A glutamine on one helix of the flagellar protein FliT from Amphritea sits at the heart of the site studied here, held by an antibody Fv through both hydrogen bonds and side-chain packing. All complexes are computer models, and the binding outcomes drawn from them are predictions, not measurements.

Target sequence: MFEIIRQAFELTKQMLAAVEQNNWDEVQRLQLARQQLMQQSETLPAPTDKPTSERISQLVIAMQEMNTHIAPLLQQRRQALIKESLQNNKGRKMAKAYKTP

Starting Fv: VH: QVQLQQSGAELVRPGTSVKVSCKASGYIFDEFSMEWIKQRPGQGLEWIGVIISGVPFKNYNEKFRVKATLTADKSSSTAYMQLSSLTSDDSAVYFCARGLYQYWGQGTLVTVSA VL: DIVMTQAAPSVPVTPGESVSISCRSSKSLVDSDGNTALFWFLQRPGQSPQVLIYRGSDRASGVPDRFSGSGSGTAFTLRISRVEAEDVGVYYCMQAREASFTFGSGTRLEIK

Folding the sequences together gives this model.
């Protein structure tokens, strides 16, 4: 479990950098990769020792802190795509790809 | 707009169990933990524990490890806290809060009365 | 568990003046990355708590800059400049260095 959460943390760092650079194709790739890691973790046993649980908790806190910066920029991106799609029929197909899961 | 909507007040008898819900909206449920906080009337705050949706990871305040059970349903974006073997000491307002505490539920009053 | 101490149960203040609220921890709250794992909350009467400060000094979104946090590894201060009527409530510190996370007992801000 710890290793999967550590990898999700690393992907979140890369997402923050990609969002700041407006690299939206990379953001989408990273979101999917992180989602797949989190799905894998659902099949793993819970950690049994306190030191490992503390390390995971600290990684999750750090990931959440980065997500507070990522989430508003993703929301702004979604709104921009919806606005473009309302001005252009092609954009309706793209707006569906960015709707909530 | 992020919102956490908790279930309504509970009046229950000692020795029973109660389950409080916290429905999340306006964000991706798996990206944040859900935390639970107790506040007895006129008293301070106690941290109960944390659950992370989509990961089999929970962490509890040792004081509540037997008292509370945290669960989450990813498909409905809802977190739950079950309190068991209720006593008058469990009478309190219980809050859910999203990780980093920027968003809180409105609180659920649990009253344990004979 | 890390014990969080708020020695003053209440602090009176005159509107427009500044006030400081103190919090001490039984252990250092500095993590391996050098960050301070400390939160400050305000709970207004009849409301849910609201985060004001995280990491000891970082203001949460929407919190006015008249709120500032400072401190070292075991001693922390929340400063409120130009106190307004809406600042009335109970202020809590909380450590997130170790689960079980723990709150201070709270300090009530009272307008004279």
């Amino acid at each position: 479990m710890f290793e999967i959460i550590r990898q999700a943390f690393e992907l979140t760092k890369q997402m923050l950098a990609a969002v700041e650079q407006n690299n939206w194709d990379e953001v989408q790739r990273l979101q999917l990769a992180r989602q797949q890691l989190m799905q894998q973790s659902e099949t793993l046993p819970a950690p049994t020792d306190k030191p490992t649980s503390e390390r995971i908790s600290q990684l999750v806190i750090a990931m959440q802190e980065m997500n507070t910066h990522i989430a508003p920029l993703l929301q702004q991106r979604r709104q921009a795509l919806i606005k473009e799609s309302l001005q252009n029929n092609k954009g309706r197909k793209m707006a569906k790809a960015y709707k909530t899961p | 707009q992020v919102q956490l909507q908790q279930s309504g007040a509970e009046l229950v008898r000692p020795g029973t169990s109660v389950k409080v819900s916290c429905k999340a909206s306006g964000y991706i449920f798996d990206e944040f933990s859900m935390e639970w906080i107790k506040q007895r009337p006129g008293q301070g705050l106690e941290w109960i524990g944390v659950i992370i949706s989509g990961v089999p990871f929970k962490n509890y305040n040792e004081k509540f490890r037997v008292k509370a059970t945290l669960t989450a349903d990813k498909s409905s974006s809802t977190a739950y806290m079950q309190l068991s073997s209720l006593t008058s000491d469990d009478s309190a307002v219980y809050f859910c809060a999203r990780g980093l505490y920027q968003y809180w539920g409105q609180g659920t009053l649990v009253t344990v009365s004979a | 568990d890390i014990v969080m101490t708020q020695a003053a149960p209440s602090v009176p203040v005159t509107p427009g003046e500044s006030v400081s609220i103190s919090c001490r921890s039984s252990k250092s709250l500095v993590d391996s990355d050098g960050n301070t794992a400390l939160f400050w909350f305000l709970q207004r009467p009849g409301q849910s708590p609201q985060v004001l400060i995280y990491r000891g000094s970082d203001r949460a979104s929407g919190v006015p800059d008249r709120f500032s946090g400072s401190g070292s590894g075991t001693a922390f201060t929340l400063r409120i400049s130009r106190v307004e009527a809406e600042d009335v409530g109970v202020y809590y510190c909380m450590q997130a260095r170790e689960a079980s996370f723990t709150f201070g007992s709270g300090t009530r801000l009272e307008i004279k």

Numbering is sequential along each chain. Antibody residues are labelled heavy-chain or light-chain, and unlabelled residues belong to the target.

The first candidate is heavy-chain S33T + light-chain R55G. The CDR-H1 serine hydrogen-bonds through its backbone and hydroxyl to the central glutamine, Gln64, while the CDR-L2 arginine forms a salt bridge with Glu65. The pair underperforms the starting design in silico. No reliable pose emerges; threonine retains a hydroxyl, so the missing positive charge is the more plausible cause.

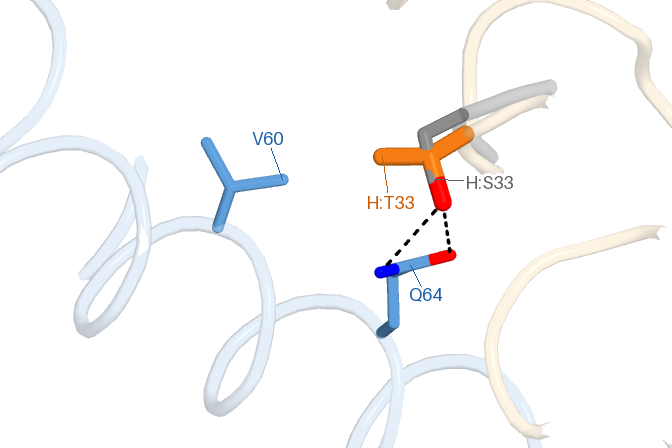
Heavy-chain S33T near Val60 and Gln64, with the old side chain gray, the new one orange and target residues blue. The close-ups each come from a single predicted structure, whose polar contacts are dashed; some don't hold up in repeat predictions, and the text doesn't count them.

Heavy-chain S33P+P56V changes the same serine and a CDR-H2 proline resting against Met1, Ser41 and Glu42. It is predicted to weaken binding. The pose is uncertain, but proline at position 33 has neither a hydroxyl nor a backbone NH to offer Gln64.

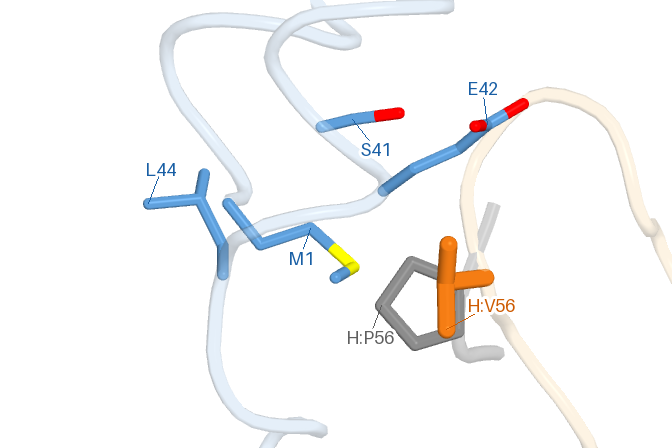
Heavy-chain P56V, overlaid on the earlier pose, near Met1, Ser41, Glu42 and Leu44.

Heavy-chain S33T+N59S+G99N alters the serine again, with a CDR-H2 asparagine that grazes Glu54 and Ser57 and a CDR-H3 glycine that brushes Gln64. The result is a predicted loss. The Fv cannot be placed with confidence, though crowding at the former glycine is one possibility.

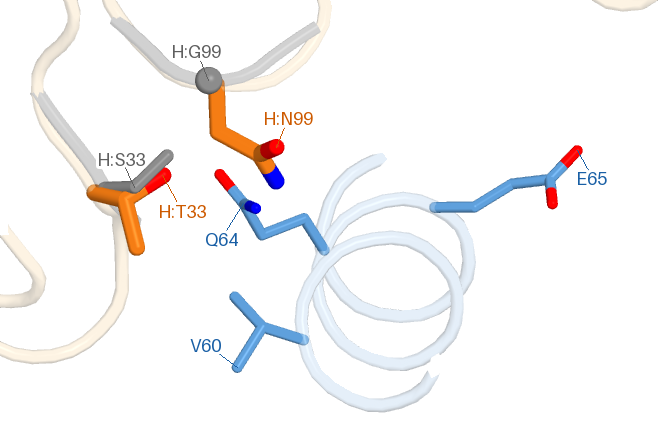
Heavy-chain G99N+S33T, overlaid on the earlier pose, near Val60, Gln64 and Glu65.

Heavy-chain S33L + light-chain D58N replaces the Gln64-binding serine and a CDR-L2 aspartate with no stable target contact. This candidate underperforms in silico. Its pose is unresolved, and a bulky, nonpolar leucine may suit the glutamine's amide poorly.

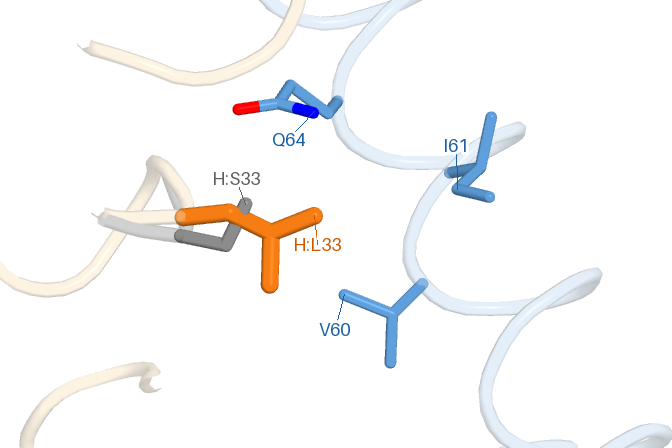
Heavy-chain S33L near Val60, Ile61 and Gln64.

Heavy-chain S33T+I52F combines the serine replacement with a change to the CDR-H2 isoleucine lying against Val60. A large predicted gain makes it the current lead. The threonine preserves the hydrogen bonding to Gln64 and adds packing, while the phenylalanine spans Val60 and Met38. Heavy-chain Glu31 also settles against Asn67. Fuller hydrophobic coverage with polar bonds intact probably helps, though neither replacement can be credited alone.

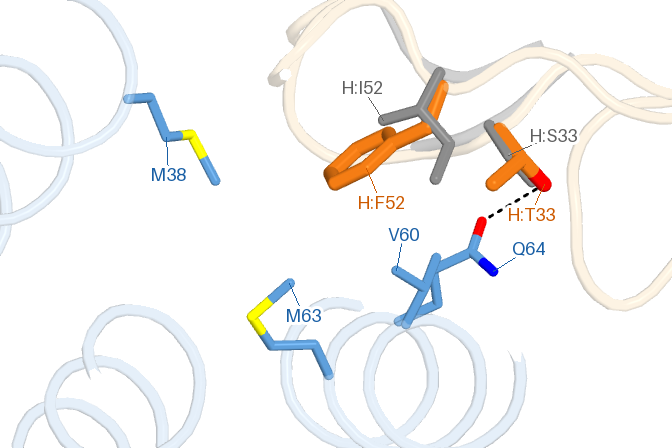
Heavy-chain S33T+I52F near Met38, Val60, Met63 and Gln64.

Heavy-chain T33L + light-chain A37L exchanges the threonine bonded to Gln64 and a CDR-L1 alanine that makes no lasting target contact. It underperforms the current lead by a wide margin in silico. No dependable pose is found, and suspicion again falls on the lost hydroxyl and added bulk.

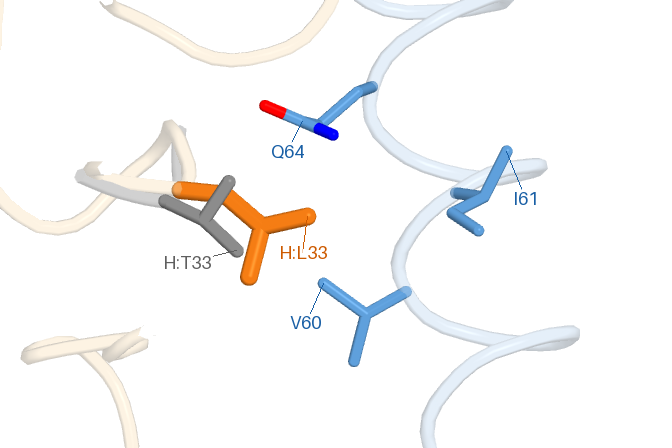
Heavy-chain T33L near Val60, Ile61 and Gln64.

Heavy-chain T33L+F52I replaces that threonine and the phenylalanine covering Met38 and Val60. Binding is predicted to weaken sharply, and the pose is again indeterminate. This sequence differs from the starting design only by leucine at heavy-chain position 33, which suggests that leucine alone unsettles the interface.

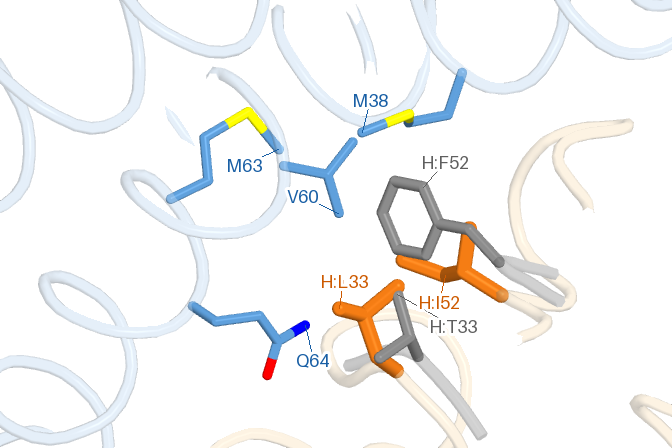
Heavy-chain T33L+F52I near Met38, Val60, Met63 and Gln64.

Heavy-chain E31D+L100S shortens the CDR-H1 glutamate that pairs with Arg34 and contacts Asn67, and replaces the CDR-H3 leucine packed against Gln64 and Glu65. The predicted loss is large. Aspartate keeps the glutamate's contacts, but serine only skims Gln64 and Thr68, and light-chain Ala96 loses a backbone hydrogen bond to Gln58. The missing leucine packing is the likelier explanation.

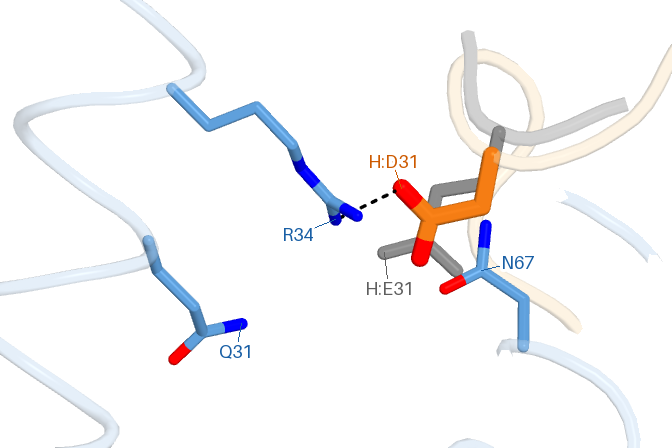
Heavy-chain E31D near Gln31, Arg34 and Asn67.

Heavy-chain F57Y+G99K changes the CDR-H2 phenylalanine nestled among Pro47, Ser53, Ile56 and Ser57, and the glycine beside Gln64. It markedly underperforms in silico. Without a trustworthy pose the cause is open: either a hydroxyl in that patch or a long, charged lysine could interfere.

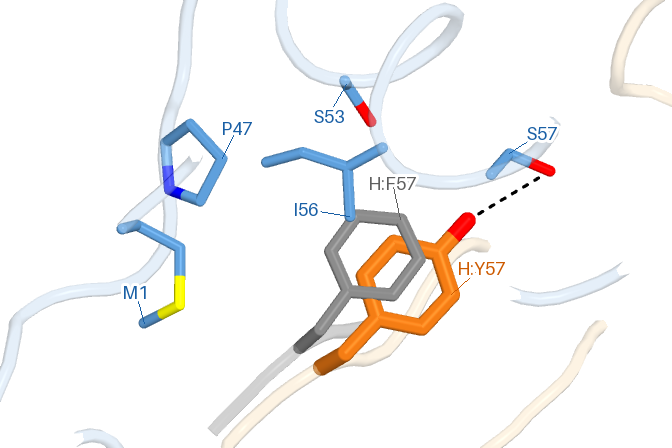
Heavy-chain F57Y near Met1, Pro47, Ser53, Ile56 and Ser57.

Heavy-chain I28K+F32I+G54Y replaces a CDR-H1 isoleucine grazing Gln31, a CDR-H1 phenylalanine lying across Gln64, Asn67 and Thr68, and a CDR-H2 glycine just reaching Met38 and Ser41. The combination is predicted to weaken binding. Tyrosine packs against Met38, and new contacts form with Ser57 and Ile61. However, lysine finds no partner, the new isoleucine scarcely meets Gln64, and heavy-chain Glu31 releases Arg34 and Asn67. Loosening of CDR-H1 probably outweighs the additions.

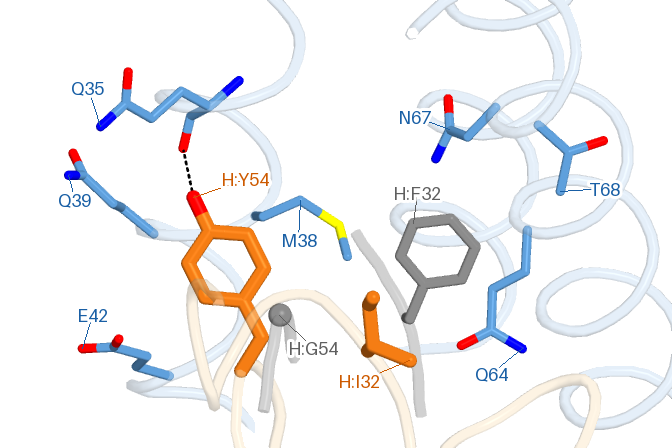
Heavy-chain F32I+G54Y near Met38, Gln64, Asn67 and Thr68.

Heavy-chain E31D+G54F + light-chain R97K changes the glutamate paired with Arg34, the glycine near Met38 and a CDR-L3 arginine whose backbone bonds to Gln58. This candidate outperforms in silico and becomes the current lead. Aspartate and lysine preserve their predecessors' contacts. The new phenylalanine packs against Ala8, Arg34 and Met38, and its backbone bonds to Ser41. Heavy-chain Asp30 now engages Arg34 and Met38, heavy-chain Phe52 shifts from Met38 to Ile5, and heavy-chain Val55 and Pro56 give up Met38 and Glu42, respectively. The ring plausibly fills space that glycine left empty, although its effect is not isolated.

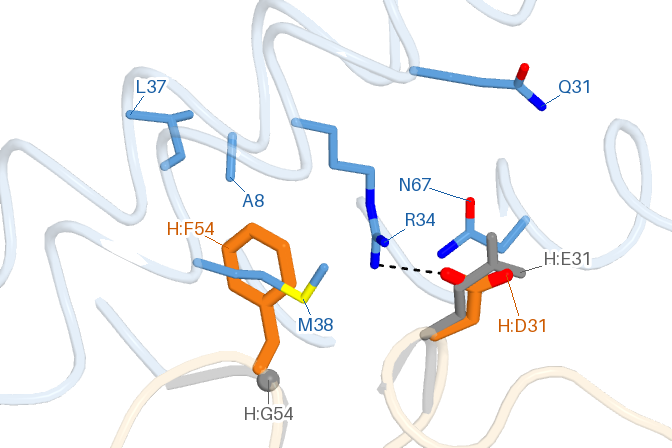
Heavy-chain E31D+G54F near Ala8, Arg34, Met38 and Asn67.

Heavy-chain D30T + light-chain A96T replaces the CDR-H1 aspartate that touches Met38 and bonds through its backbone to Arg34, and the CDR-L3 alanine whose backbone bonds to Gln58. The pair is predicted to strengthen binding and is carried forward as the current lead. Those contacts persist, and the heavy-chain threonine adds a side-chain hydrogen bond to Arg34, which may account for the gain.

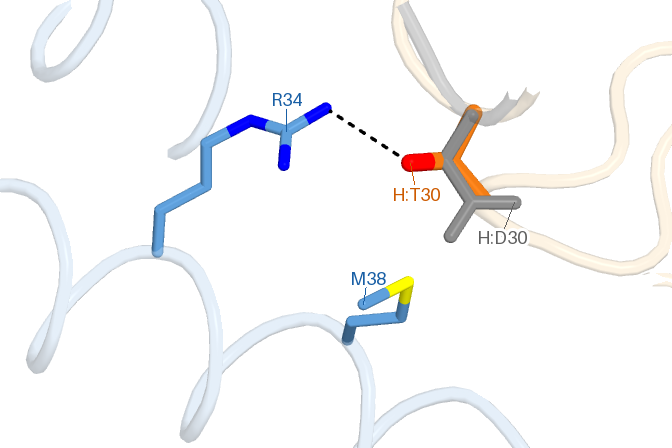
Heavy-chain D30T near Arg34 and Met38.

Heavy-chain D31K+F57L reverses the charge facing Arg34 and replaces the ring contacting Met1, Pro47, Ser53, Ile56 and Ser57. A large predicted loss follows. The model gives no convincing pose, but charge repulsion and reduced packing could both contribute.

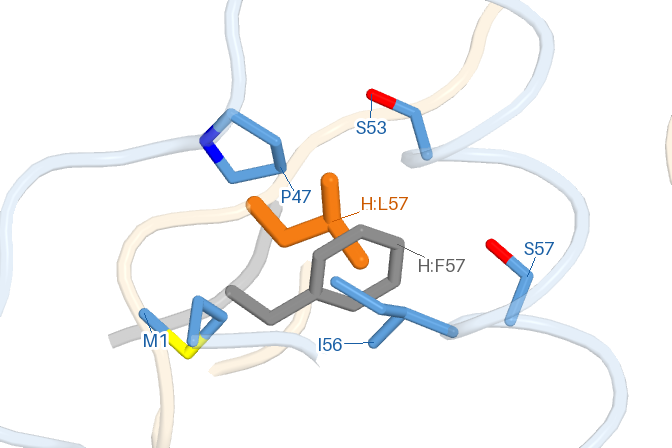
Heavy-chain F57L near Met1, Pro47, Ser53, Ile56 and Ser57.

Heavy-chain D31R+P56R+F57M changes the same salt-bridging aspartate and ring, plus the proline against Met1 and Ser41. It underperforms in silico. The arginine at position 31 reaches Met38 and the backbone of Pro101 but places positive charge beside Arg34. The other arginine bonds to the Glu42 backbone, methionine misses Met1 and Ser57, and neighboring contacts rearrange. The new bonds apparently cannot offset the lost salt bridge and thinner packing.

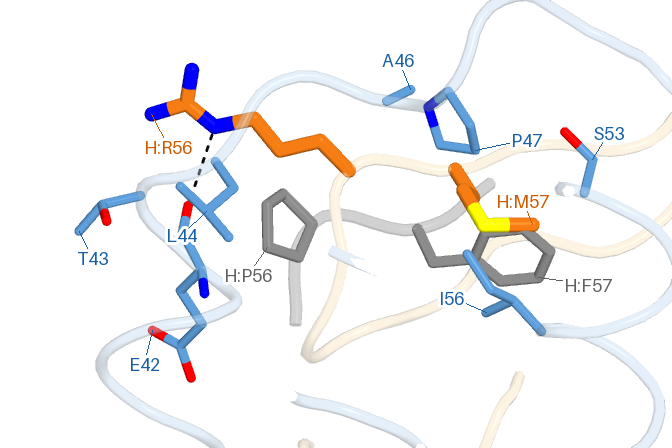
Heavy-chain F57M+P56R near Glu42, Pro47, Ser53 and Ile56.

Heavy-chain F32I+F57Y + light-chain R55F replaces the rings over Gln64 and Pro47 and the arginine paired with Glu65. It is predicted to weaken binding substantially. No pose is well supported, and because each replacement disturbs an established contact, the loss cannot be assigned to one.

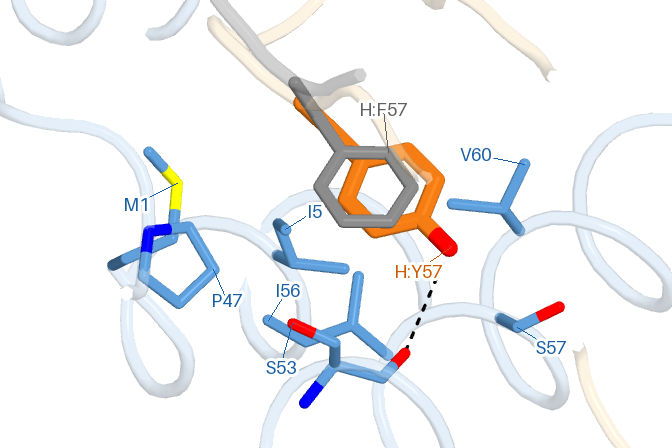
Heavy-chain F57Y near Met1, Pro47, Ser53, Ile56 and Ser57.

Heavy-chain T33I+L100V changes the threonine bonded to Gln64 and the leucine against Gln64 and Glu65. The outcome is a large predicted loss. Isoleucine packs against Val60 and Gln64 and keeps the backbone bond, while valine retains the leucine's partners and adds Thr68. Contacts also appear elsewhere, yet the hydroxyl bond to Gln64 disappears, as do the light-chain Thr96 bond to Gln58 and heavy-chain Asp31 packing on Asn67. Extra packing seems a poor substitute for these interactions.

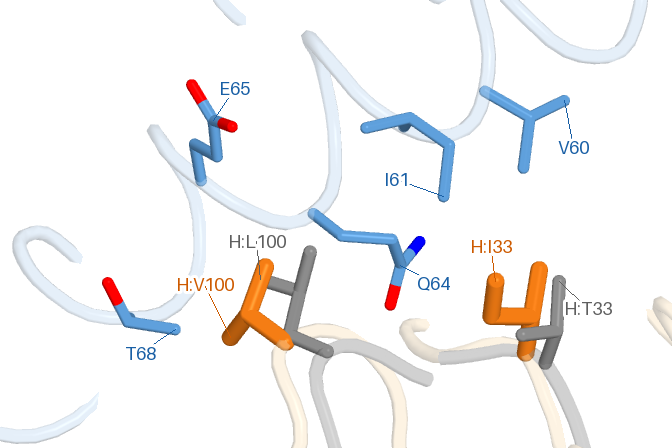
Heavy-chain L100V+T33I near Val60, Ile61, Gln64, Glu65 and Thr68.

The best design overall carries heavy-chain D30T+E31D+S33T+I52F+G54F + light-chain A96T+R97K. It far outperforms the starting Fv in silico, and its interface is modelled with confidence.

Final Fv: VH: QVQLQQSGAELVRPGTSVKVSCKASGYIFTDFTMEWIKQRPGQGLEWIGVIFSFVPFKNYNEKFRVKATLTADKSSSTAYMQLSSLTSDDSAVYFCARGLYQYWGQGTLVTVSA VL: DIVMTQAAPSVPVTPGESVSISCRSSKSLVDSDGNTALFWFLQRPGQSPQVLIYRGSDRASGVPDRFSGSGSGTAFTLRISRVEAEDVGVYYCMQTKEASFTFGSGTRLEIK

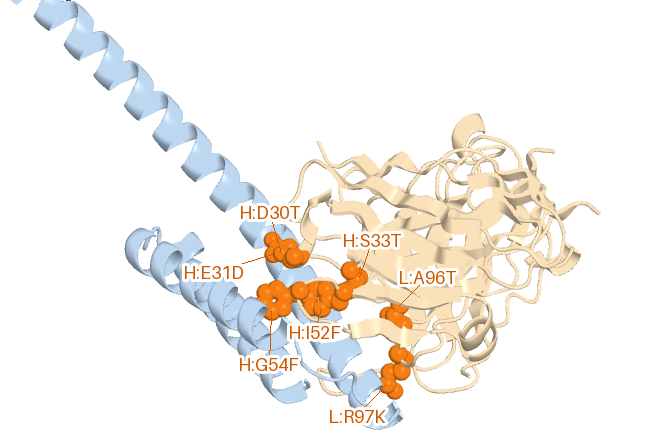
The final complex, with the target pale blue, the binder pale orange and side chains that differ from the start shown as orange spheres.

The predictions favor a binder that meets Gln64 with a small hydroxyl-bearing side chain at heavy-chain position 33, flanked by heavy-chain Phe32 and Leu100. They favor complementary charges on either side: an acid at heavy-chain position 31 for Arg34, supported by heavy-chain Thr30, and light-chain Arg55 for Glu65. In CDR-H2, phenylalanines at positions 52, 54 and 57 cover the largely hydrophobic surface formed by Met1, Ile5, Ala8, Met38, Pro47, Ile56 and Val60, while CDR-L3 holds Gln58 through its backbone.

Because replacements were tested in combination, the cautions are inferences. The models disfavor nonpolar residues at heavy-chain position 33, positive charge facing Arg34 and removal of the arginine facing Glu65. They also argue against smaller side chains at heavy-chain positions 32 and 100, enlarging heavy-chain Gly99, and exchanging heavy-chain Phe57 for tyrosine, leucine or methionine.